Nanobody Substitutions Against a Stress-Response A/B Barrel Domain

The target is a stress-response A/B barrel domain-containing protein from the fungus Sporothrix; the sequence shown may be one domain of it. The binder is a nanobody, a single antibody domain that usually grips its target through three loops, CDR1, CDR2 and CDR3. Its residues are numbered sequentially along the chain, not by an antibody scheme.

Target: MTITHVVLLQFKDSADAEGLKAGLEQFLNLTQTCVHPTTQKPYVLSMQGGKDTSIEHFQNGHTHAFVAEFATVEDLEYYVKEDPVHQAFLRDTFPLVEKITTMNFESGKL
Starting nanobody: QVQLQESGGGLVQAGGSLRLSCAASGNSSALNIAGWYRQAPGKEREFVAAILSYGTTVYADSVKGRFTISRDNAKNTVYLQMNSLKPEDTAVYYCASLSNGYWGQGTQVTVSS

Computed backbone of the complex, before any changes:
């Protein structure tokens, strides 16, 4: 059963649009660039995301959302705690971030 | 409601050190993802450092190797140790709760040449 990892981000209004887009394209590409230290193979099963297009205005200031999937809790833990490609992405992104919300779940576990 | 209180700013000579503190009240998880930013007069606010939920730290290139962010969860406090200070580090330093989107009122750091 997969683990779903949800990230909501608020980027500052003055962020350079081209630089932000390029950085977020790298975020989507983590499915190819993040590899497991033991197998040396990709382990992020999917990454979807984009700019908010809501019309109800309940996004609480978040500008972008991303949804990733992992096969195991162990893979998610490696991703958030240790993966050097993910850490490099955070280094490039956090200068532009004003708020972040994350949530993890297994589908159907209520 | 989360409130953030910065302290530890002041006047220091170039090459000196300061330690900034940011104490959070109202929510014990307010600093789970926290950061320091700074704004010099007439300039845009810029990122300095962040500490994530699992202790990963991120630094702006301009402060890497000189500044250290840390967190004391028992005191609900985040610190910024600033070493080898330069006049260009002069700014108001703001603590931010990135997990909640709250910002402190700032503490002045002035580095004399």
């Amino acid at each position: 059963m997969t683990i779903t990892h949800v990230v909501l981000l608020q980027f500052k209004d003055s962020a350079d649009a081209e630089g932000l887009k390029a950085g977020l394209e790298q975020f989507l590409n983590l499915t190819q660039t993040c590899v497991h230290p033991t197998t040396q193979k990709p382990y992020v099963l999917s990454m979807q995301g984009g700019k908010d297009t809501s019309i109800e205005h309940f996004q609480n200031g978040h500008t972008h959302a991303f949804v990733a999937e992992f096969a195991t809790v162990e893979d998610l833990e490696y991703y958030v705690k240790e993966d050097p490609v993910h850490q490099a992405f955070l280094r490039d992104t956090f200068p532009l971030v004003e708020k972040i919300t994350t949530m993890n779940f297994e589908s159907g576990k209520l | 409601q989360v409130q953030l209180q910065e302290s530890g700013g002041g006047l220091v000579q170039a090459g000196g050190s300061l330690r900034l503190s940011c104490a959070a009240s109202g929510n014990s998880s307010a600093l789970n993802i926290a950061g320091w930013y700074r704004q010099a007069p007439g300039k845009e606010r810029e990122f300095v450092a962040a500490i994530l939920s699992y202790g990963t730290t991120v630094y702006a290139d301009s402060v890497k190797g000189r500044f250290t962010i840390s967190r004391d969860n028992a005191k609900n406090t985040v610190y910024l140790q600033m070493n080898s200070l330069k006049p260009e580090d002069t700014a108001v330093y703001y603590c931010a709760s990135l997990s909640n989107g709250y910002w402190g009122q700032g503490t002045q750091v002035t580095v004399s040449s």

Everything below, shapes and binding outcomes alike, is a plausible estimate computed by a structure prediction model, and none of it has been measured in a laboratory.

In the modelled complex, the nanobody covers a patch with a greasy center, the target's Leu90, Phe94 and Ile100, and a charged rim that includes its Lys81, Arg91, Glu98 and Lys99. From the binder, Ile33 in CDR1, Ala50 and Leu52 in CDR2, Leu98 in CDR3 and the framework residue Phe47 all lie against Phe94. Farther along CDR2, Tyr54 covers Val80 and Lys81, Thr56 meets Gln87, and Val58 meets Arg91. Framework residues add Tyr37, which hydrogen-bonds to the backbone of Val97, Arg45, which forms a salt bridge with Glu98, and Trp103, which also rests on Glu98.

Each variant below is compared with the parent, the best design so far. A variant predicted to bind better becomes the new parent; otherwise the parent stays.

1. Tyr54, in CDR2, lies over the target's Val80 and Lys81. What does Y54W, a larger aromatic ring, do here? Prediction: the variant is predicted to bind better and becomes the parent. Trp54 covers the same two residues that Tyr54 did. The likely reason is size: a broader aromatic surface can cover more of Val80 and the greasy part of Lys81's side chain.

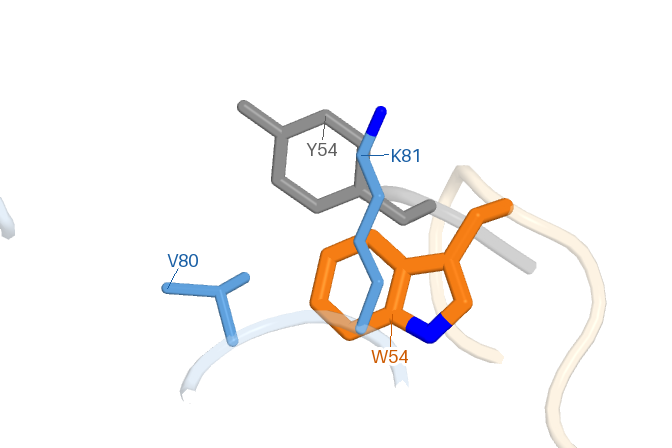
Close-up of Y54W with the target's Val80 and Lys81; the old side chain is gray, the new one orange and the target's residues blue. Each close-up shows one of several predicted models, with close polar atoms joined by dashes; a bond that most other predictions lack is treated as absent in the text.

2. Ser99, in CDR3, makes only light contact with the target's Ile100. Does S99G, which removes the side chain, matter? Prediction: there is no real change in predicted binding, and the parent keeps Ser99. Gly99 still grazes Ile100, along with Lys99 and Thr101 of the target. The serine side chain was apparently contributing little, so little is lost with it.

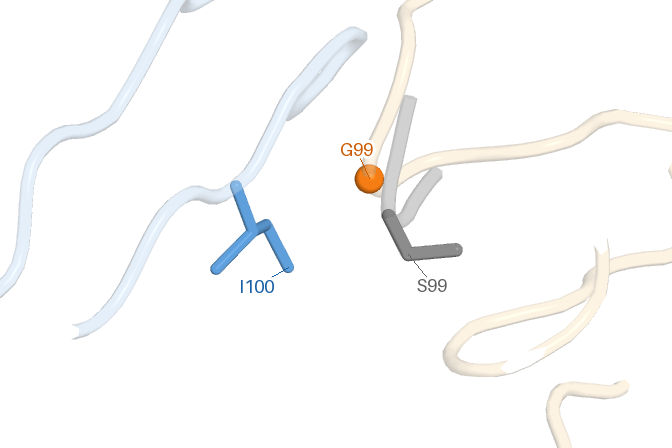
Close-up of S99G with the target's Ile100.

3. Ala50, at the start of CDR2, sits against the target's Phe94. Would A50I, with more greasy surface, help? Prediction: the variant comes out behind, so Ala50 stays. Ile50 still touches Phe94, but the binder's Ile33 and Phe47 both lose their contact with that ring, and Tyr37's hydrogen bond moves from the backbone of Phe94 to that of Val97. A plausible reading is that the bulkier side chain crowds its neighbors.

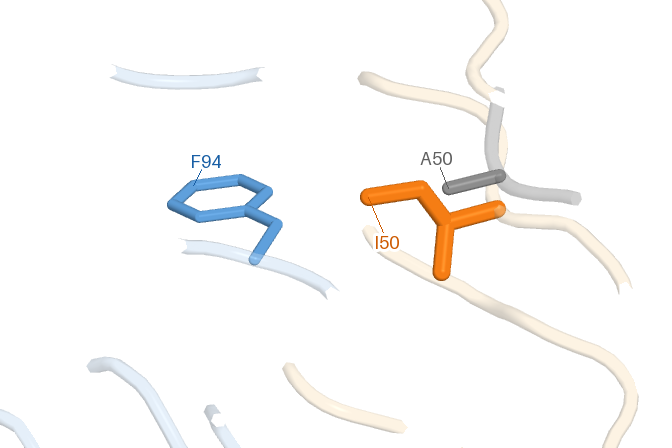
Close-up of A50I with the target's Phe94.

4. Position 54 now holds tryptophan, resting on the target's Val80 and Lys81. What if W54Q puts a polar, non-aromatic side chain there? Prediction: the predicted effect is strongly negative, and Trp54 is kept. The model does not settle on a reliable placement for this variant, so its new contacts cannot be read. The loss is at least consistent with the spot needing the broad ring that glutamine lacks.

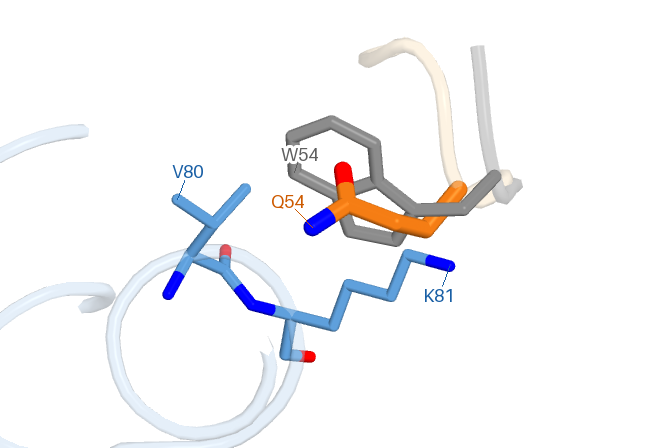
Close-up of W54Q, laid onto the earlier design's pose, with the target's Val80 and Lys81.

5. Leu98, in CDR3, lies against the target's Phe94 and Glu98, and its backbone pairs with the backbone of Ile100. Does L98R, which offers a positive charge to Glu98, pay off? Prediction: the variant is predicted to bind much more weakly, and Leu98 remains. Yet Arg98 does form the salt bridge with Glu98, adds a hydrogen bond to that residue's backbone, and keeps the older contacts. The contact list therefore does not explain the drop; one possible cost is placing a charge where a greasy side chain had been.

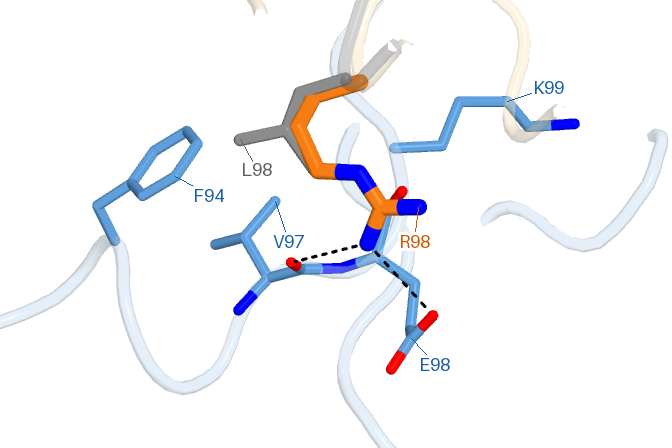
Close-up of L98R with the target's Phe94, Val97, Glu98 and Lys99.

6. If charge is one question at position 98, size is another. How does L98F, greasy but larger and aromatic, compare with the parent's leucine? Prediction: binding is predicted to be worse, and the parent is unchanged. Phe98 keeps leucine's contacts and adds the target's Val97. Meanwhile the binder's Phe47 comes away from Phe94, and Tyr37's hydrogen bond shifts from the backbone of Phe94 to that of Val97. The larger ring probably fits less well among these neighbors.

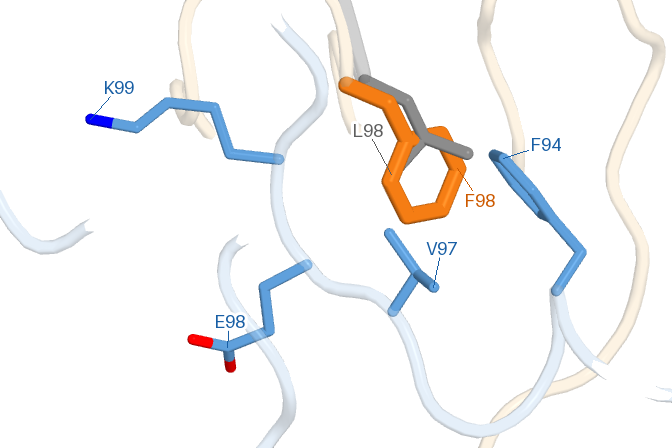
Close-up of L98F with the target's Phe94, Val97, Glu98 and Lys99.

7. Back at position 50, is A50V, a smaller step up from alanine than isoleucine, tolerated against Phe94? Prediction: this variant also falls behind the parent, and Ala50 stays. Val50 touches Phe94 just as alanine did, but the binder's Val58 loses its contact with that ring. The binder's Lys64 also ends up close to the target's Arg91, and two positive charges repel. Even modest added bulk seems to disturb the surroundings.

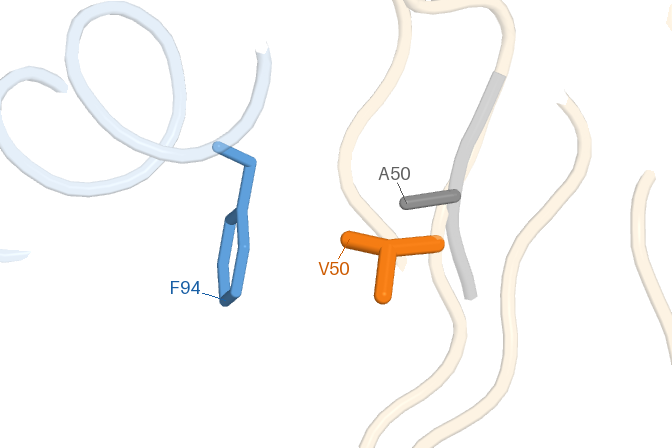
Close-up of A50V with the target's Phe94.

8. Leu52, in CDR2, lightly touches the target's Leu90 and Phe94, while Ser99 in CDR3 grazes Ile100. What happens when L52Y/S99A changes both? Prediction: the pair is predicted to diminish binding, and neither substitution is carried forward. Tyr52 actually rests more firmly on Leu90 and Phe94, and Ala99 still brushes Ile100, now with Thr101. However, the binder's Ile33 loses its contact with Ile100, which may be part of the cost. Since the two were made together, neither can be blamed alone.

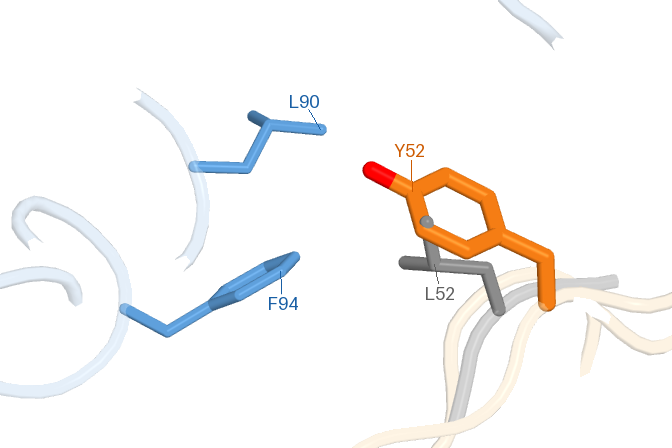
Close-up of L52Y with the target's Leu90 and Phe94.

9. Ser99 still only grazes the target's Ile100. Does S99N, a longer polar side chain, change anything? Prediction: the variant comes out ahead, and Asn99 joins Trp54 in the new parent. The listed contact is the same light touch on Ile100, so the contacts do not account for the gain. It can only be said that a modest, uncharged polar side chain appears to suit this edge of the interface.

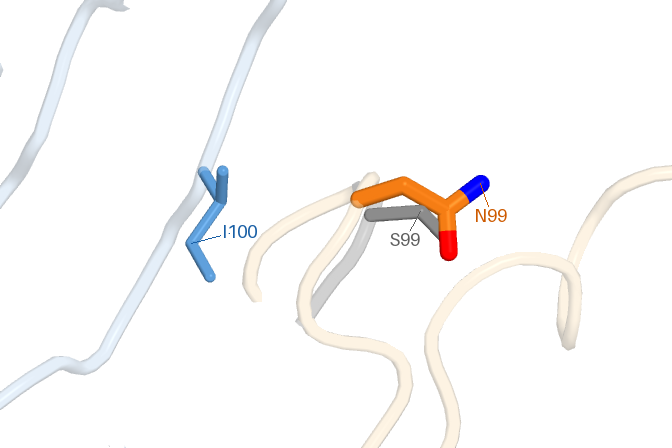
Close-up of S99N with the target's Ile100.

10. Two neighbors in CDR2 change together in T56Y/V58T. Thr56 only skims the target's Lys81 and Gln87, whereas Val58 lies against Arg91 and Phe94. Is the exchange worthwhile? Prediction: the pair is predicted to boost binding, and both substitutions enter the parent. Tyr56 now rests on Gln87 and Leu90 and hydrogen-bonds to the backbone of Gln87. Thr58 keeps Phe94 but gives up Arg91. The larger aromatic side chain at 56 offers an obvious reason, though this variant alone cannot divide the credit.

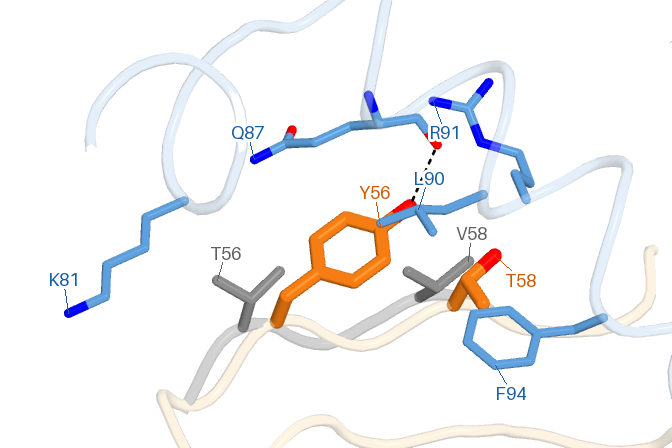
Close-up of T56Y/V58T with the target's Lys81, Gln87, Leu90, Arg91 and Phe94.

11. Asn99 in CDR3 touches the target's Ile100 lightly. Can N99K, longer and positively charged, reach further? Prediction: binding is predicted to be far worse, and Asn99 is retained. The binder's Lys99 does brush more of the target: Ile100, Thr101 and the target's own Lys99. That last neighbor suggests the problem, since like charges repel.

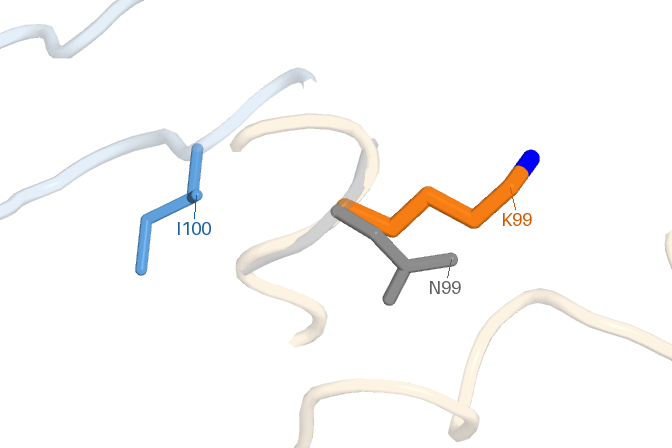
Close-up of N99K with the target's Ile100.

12. How does position 50 respond to A50Y, a large aromatic side chain facing Phe94? Prediction: the predicted effect is negative and large, so the parent keeps Ala50. Tyr50 does touch Phe94, but the binder's Phe47, Thr58 and Leu98 all lose their contact with it. One large side chain seems to displace three partners from the same ring.

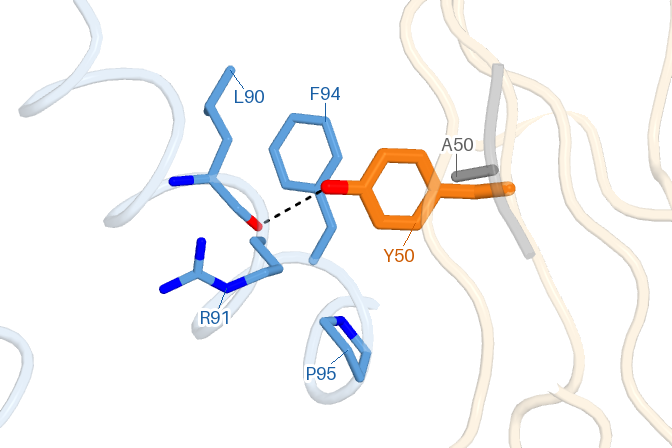
Close-up of A50Y with the target's Leu90, Arg91, Phe94 and Pro95.

13. The next variant, L98N/G101L, makes position 98 polar and gives the nearby Gly101 a greasy side chain. In the parent, Leu98 covers the target's Phe94 and Glu98, and Gly101 brushes Glu98 and Lys99. Can the two changes offset each other? Prediction: the variant is predicted to bind far more weakly, and both parent residues stay. The model gives no dependable placement, so there are no new contacts to interpret. Asparagine's polarity is a poor match for Phe94, but the share of each substitution is unknown.

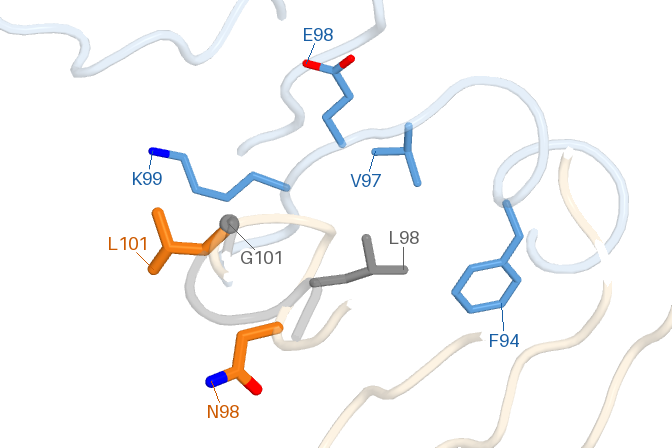
Close-up of L98N/G101L, laid onto the earlier design's pose, with the target's Phe94, Val97, Glu98 and Lys99.

14. Does arginine at 98 fare differently now that the rest of the parent has changed? W54Y/L98R tests it while also returning position 54 to tyrosine. Prediction: the variant lands far behind the parent, which keeps Trp54 and Leu98. Tyr54 still covers Val80 and Lys81 and gains a hydrogen bond to the backbone of Val80. Arg98 again forms its salt bridge with Glu98, while Tyr37 loses its hydrogen bond to the backbone of Phe94. The gained contacts do not explain so large a drop, and the two effects cannot be separated here.

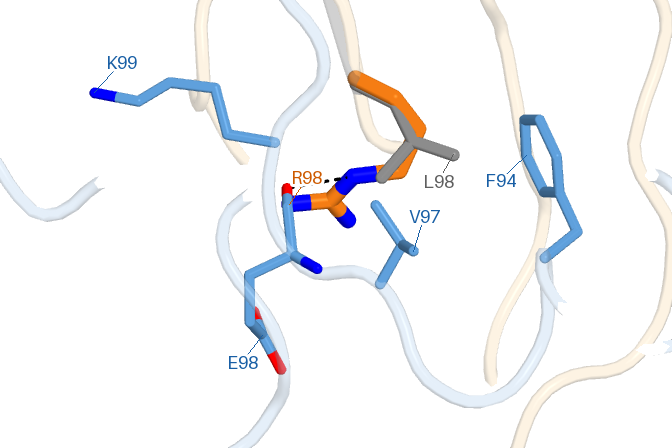
Close-up of L98R with the target's Phe94, Val97, Glu98 and Lys99.

15. Ile33, in CDR1, lies between the target's Phe94 and Ile100. What does I33Y, a larger and more polar side chain, do there? Prediction: it is predicted to weaken binding greatly, and Ile33 is kept. Tyr33 holds on to Ile100 but loses Phe94, and the binder's Leu52 picking up Phe94 does not make up for it. A compact greasy side chain seems better suited to this spot.

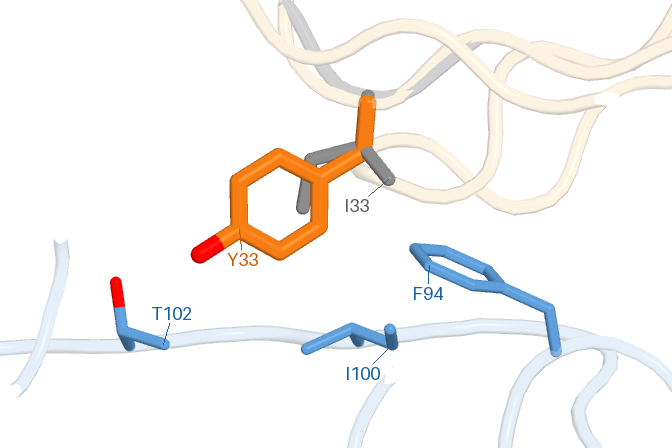
Close-up of I33Y with the target's Phe94, Ile100 and Thr102.

16. What does threonine at 58 contribute? T58V restores the original valine while leaving Tyr56 in place. Prediction: the variant is roughly level with the parent, which keeps Thr58. Val58 touches Phe94 and regains Arg91, while Tyr56 loses its hydrogen bond to the backbone of Gln87. Because Tyr56 with either residue at 58 is predicted to perform about equally, the earlier gain from T56Y/V58T probably comes mostly from Tyr56.

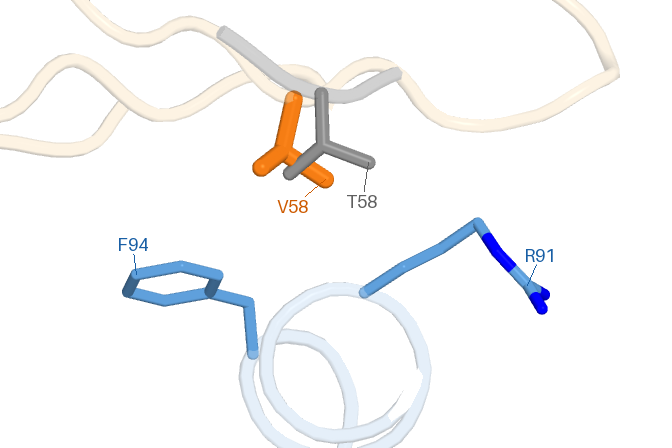
Close-up of T58V with the target's Arg91 and Phe94.

17. With CDR2 now altered around it, does position 50 accept A50I? Prediction: the variant is again predicted to bind worse, and Ala50 remains. Ile50 touches Phe94 as alanine does, but the binder's Thr58 loses its contact with that ring. The inference from the earlier attempt still holds: extra bulk here appears to cost neighboring contacts.

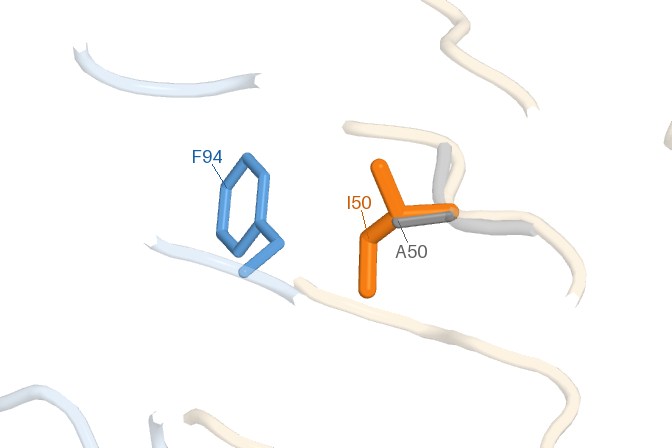
Close-up of A50I with the target's Phe94.

18. Gly101, in CDR3, passes close to the target's Glu98 and Lys99 with no side chain. Does G101I gain from filling that space? Prediction: the predicted effect is strongly negative, so glycine stays. Ile101 rests on Lys99, and the binder's Leu52 gains Phe94, but Tyr37 loses its hydrogen bond to the backbone of Phe94. A bulky side chain probably does not fit well at this close approach.

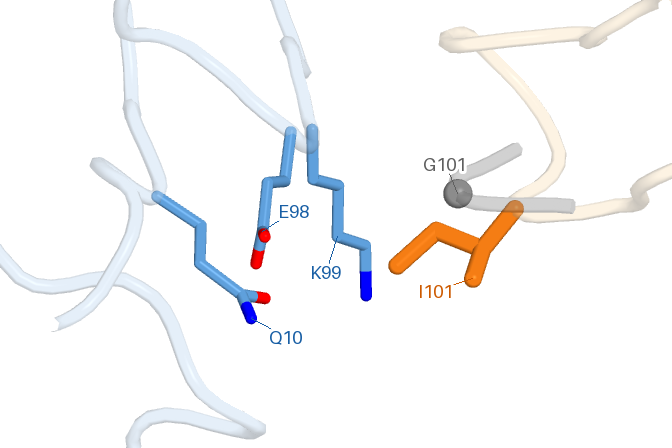
Close-up of G101I with the target's Gln10, Glu98 and Lys99.

19. L98P/N100D changes two CDR3 residues. Leu98 covers the target's Phe94 and Glu98, and Asn100 brushes Lys99. Might a negative charge at 100 be drawn to that lysine? Prediction: the variant is predicted to bind far worse, and the parent is unchanged. Pro98 keeps the backbone pairing with Ile100 but loses the side-chain contacts with Phe94 and Glu98, and Asp100 holds no steady contact with the target. Arg45's new backbone hydrogen bond to Lys12 and Leu52's contact with Phe94 do not compensate. The lost greasy cover at 98 is a likely factor, though the pair leaves the blame shared.

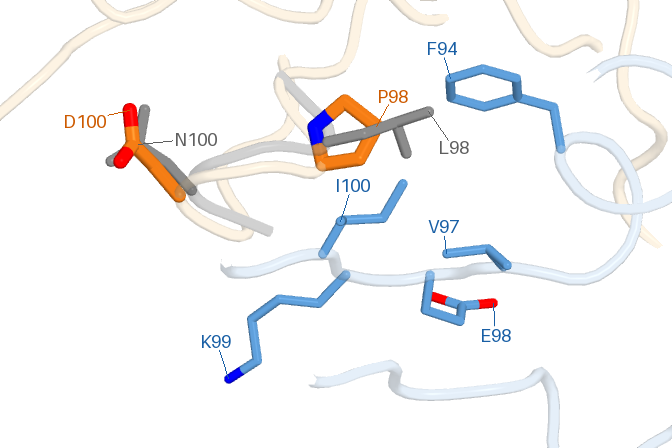
Close-up of L98P/N100D with the target's Phe94, Val97, Glu98, Lys99 and Ile100.

The best design overall is the parent that emerged from T56Y/V58T. It carries Y54W, S99N, T56Y and V58T, and it is predicted to bind far better than the starting nanobody.

Final nanobody: QVQLQESGGGLVQAGGSLRLSCAASGNSSALNIAGWYRQAPGKEREFVAAILSWGYTTYADSVKGRFTISRDNAKNTVYLQMNSLKPEDTAVYYCASLNNGYWGQGTQVTVSS

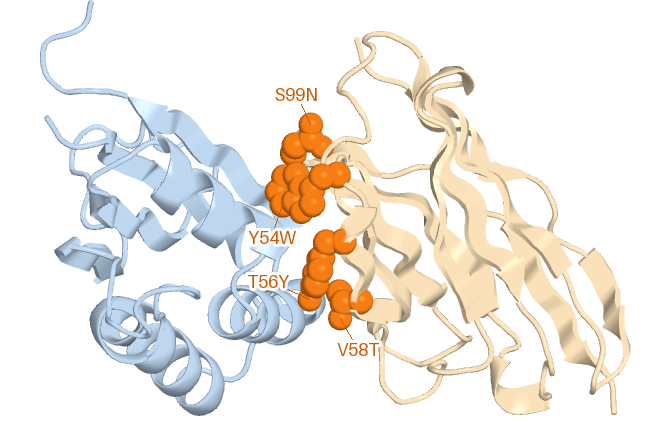
The whole final complex, with the target in pale blue, the binder in pale orange and the side chains that differ from the start shown as orange spheres.

What does this target want from a binder? The predictions favor a greasy core around Phe94, with larger aromatic side chains farther out along CDR2.

At the core, position 98 favors leucine. Phenylalanine is predicted to be worse and arginine far worse, even with a salt bridge to Glu98; asparagine and proline also fail badly, though each was tested alongside another change. Position 33 favors isoleucine over tyrosine. Position 50 favors alanine: valine, isoleucine and tyrosine all still touch Phe94, yet all are predicted to be worse, tyrosine by the most.

Along CDR2, position 54 favors tryptophan over Val80 and Lys81, with glutamine far behind. Position 56 probably favors tyrosine, near Gln87 and Leu90, while threonine and valine at 58 look interchangeable.

In CDR3, position 99 favors asparagine; serine and glycine are about equal to each other, and lysine, close to the target's own Lys99, is to be avoided. Position 101 favors glycine, since isoleucine is predicted to be far worse and leucine failed as part of a pair. The evidence on positions 52 and 100 is mixed with other changes, so it supports no firm rule.

The broader lesson is that a new contact is not automatically a gain. Several variants add a salt bridge, a hydrogen bond or greasy contact and are still predicted to bind worse, often as neighboring residues lose their hold on the target. Here the predictions favor building outward at the rim of CDR2 and leaving the tightly shared space around Phe94 alone.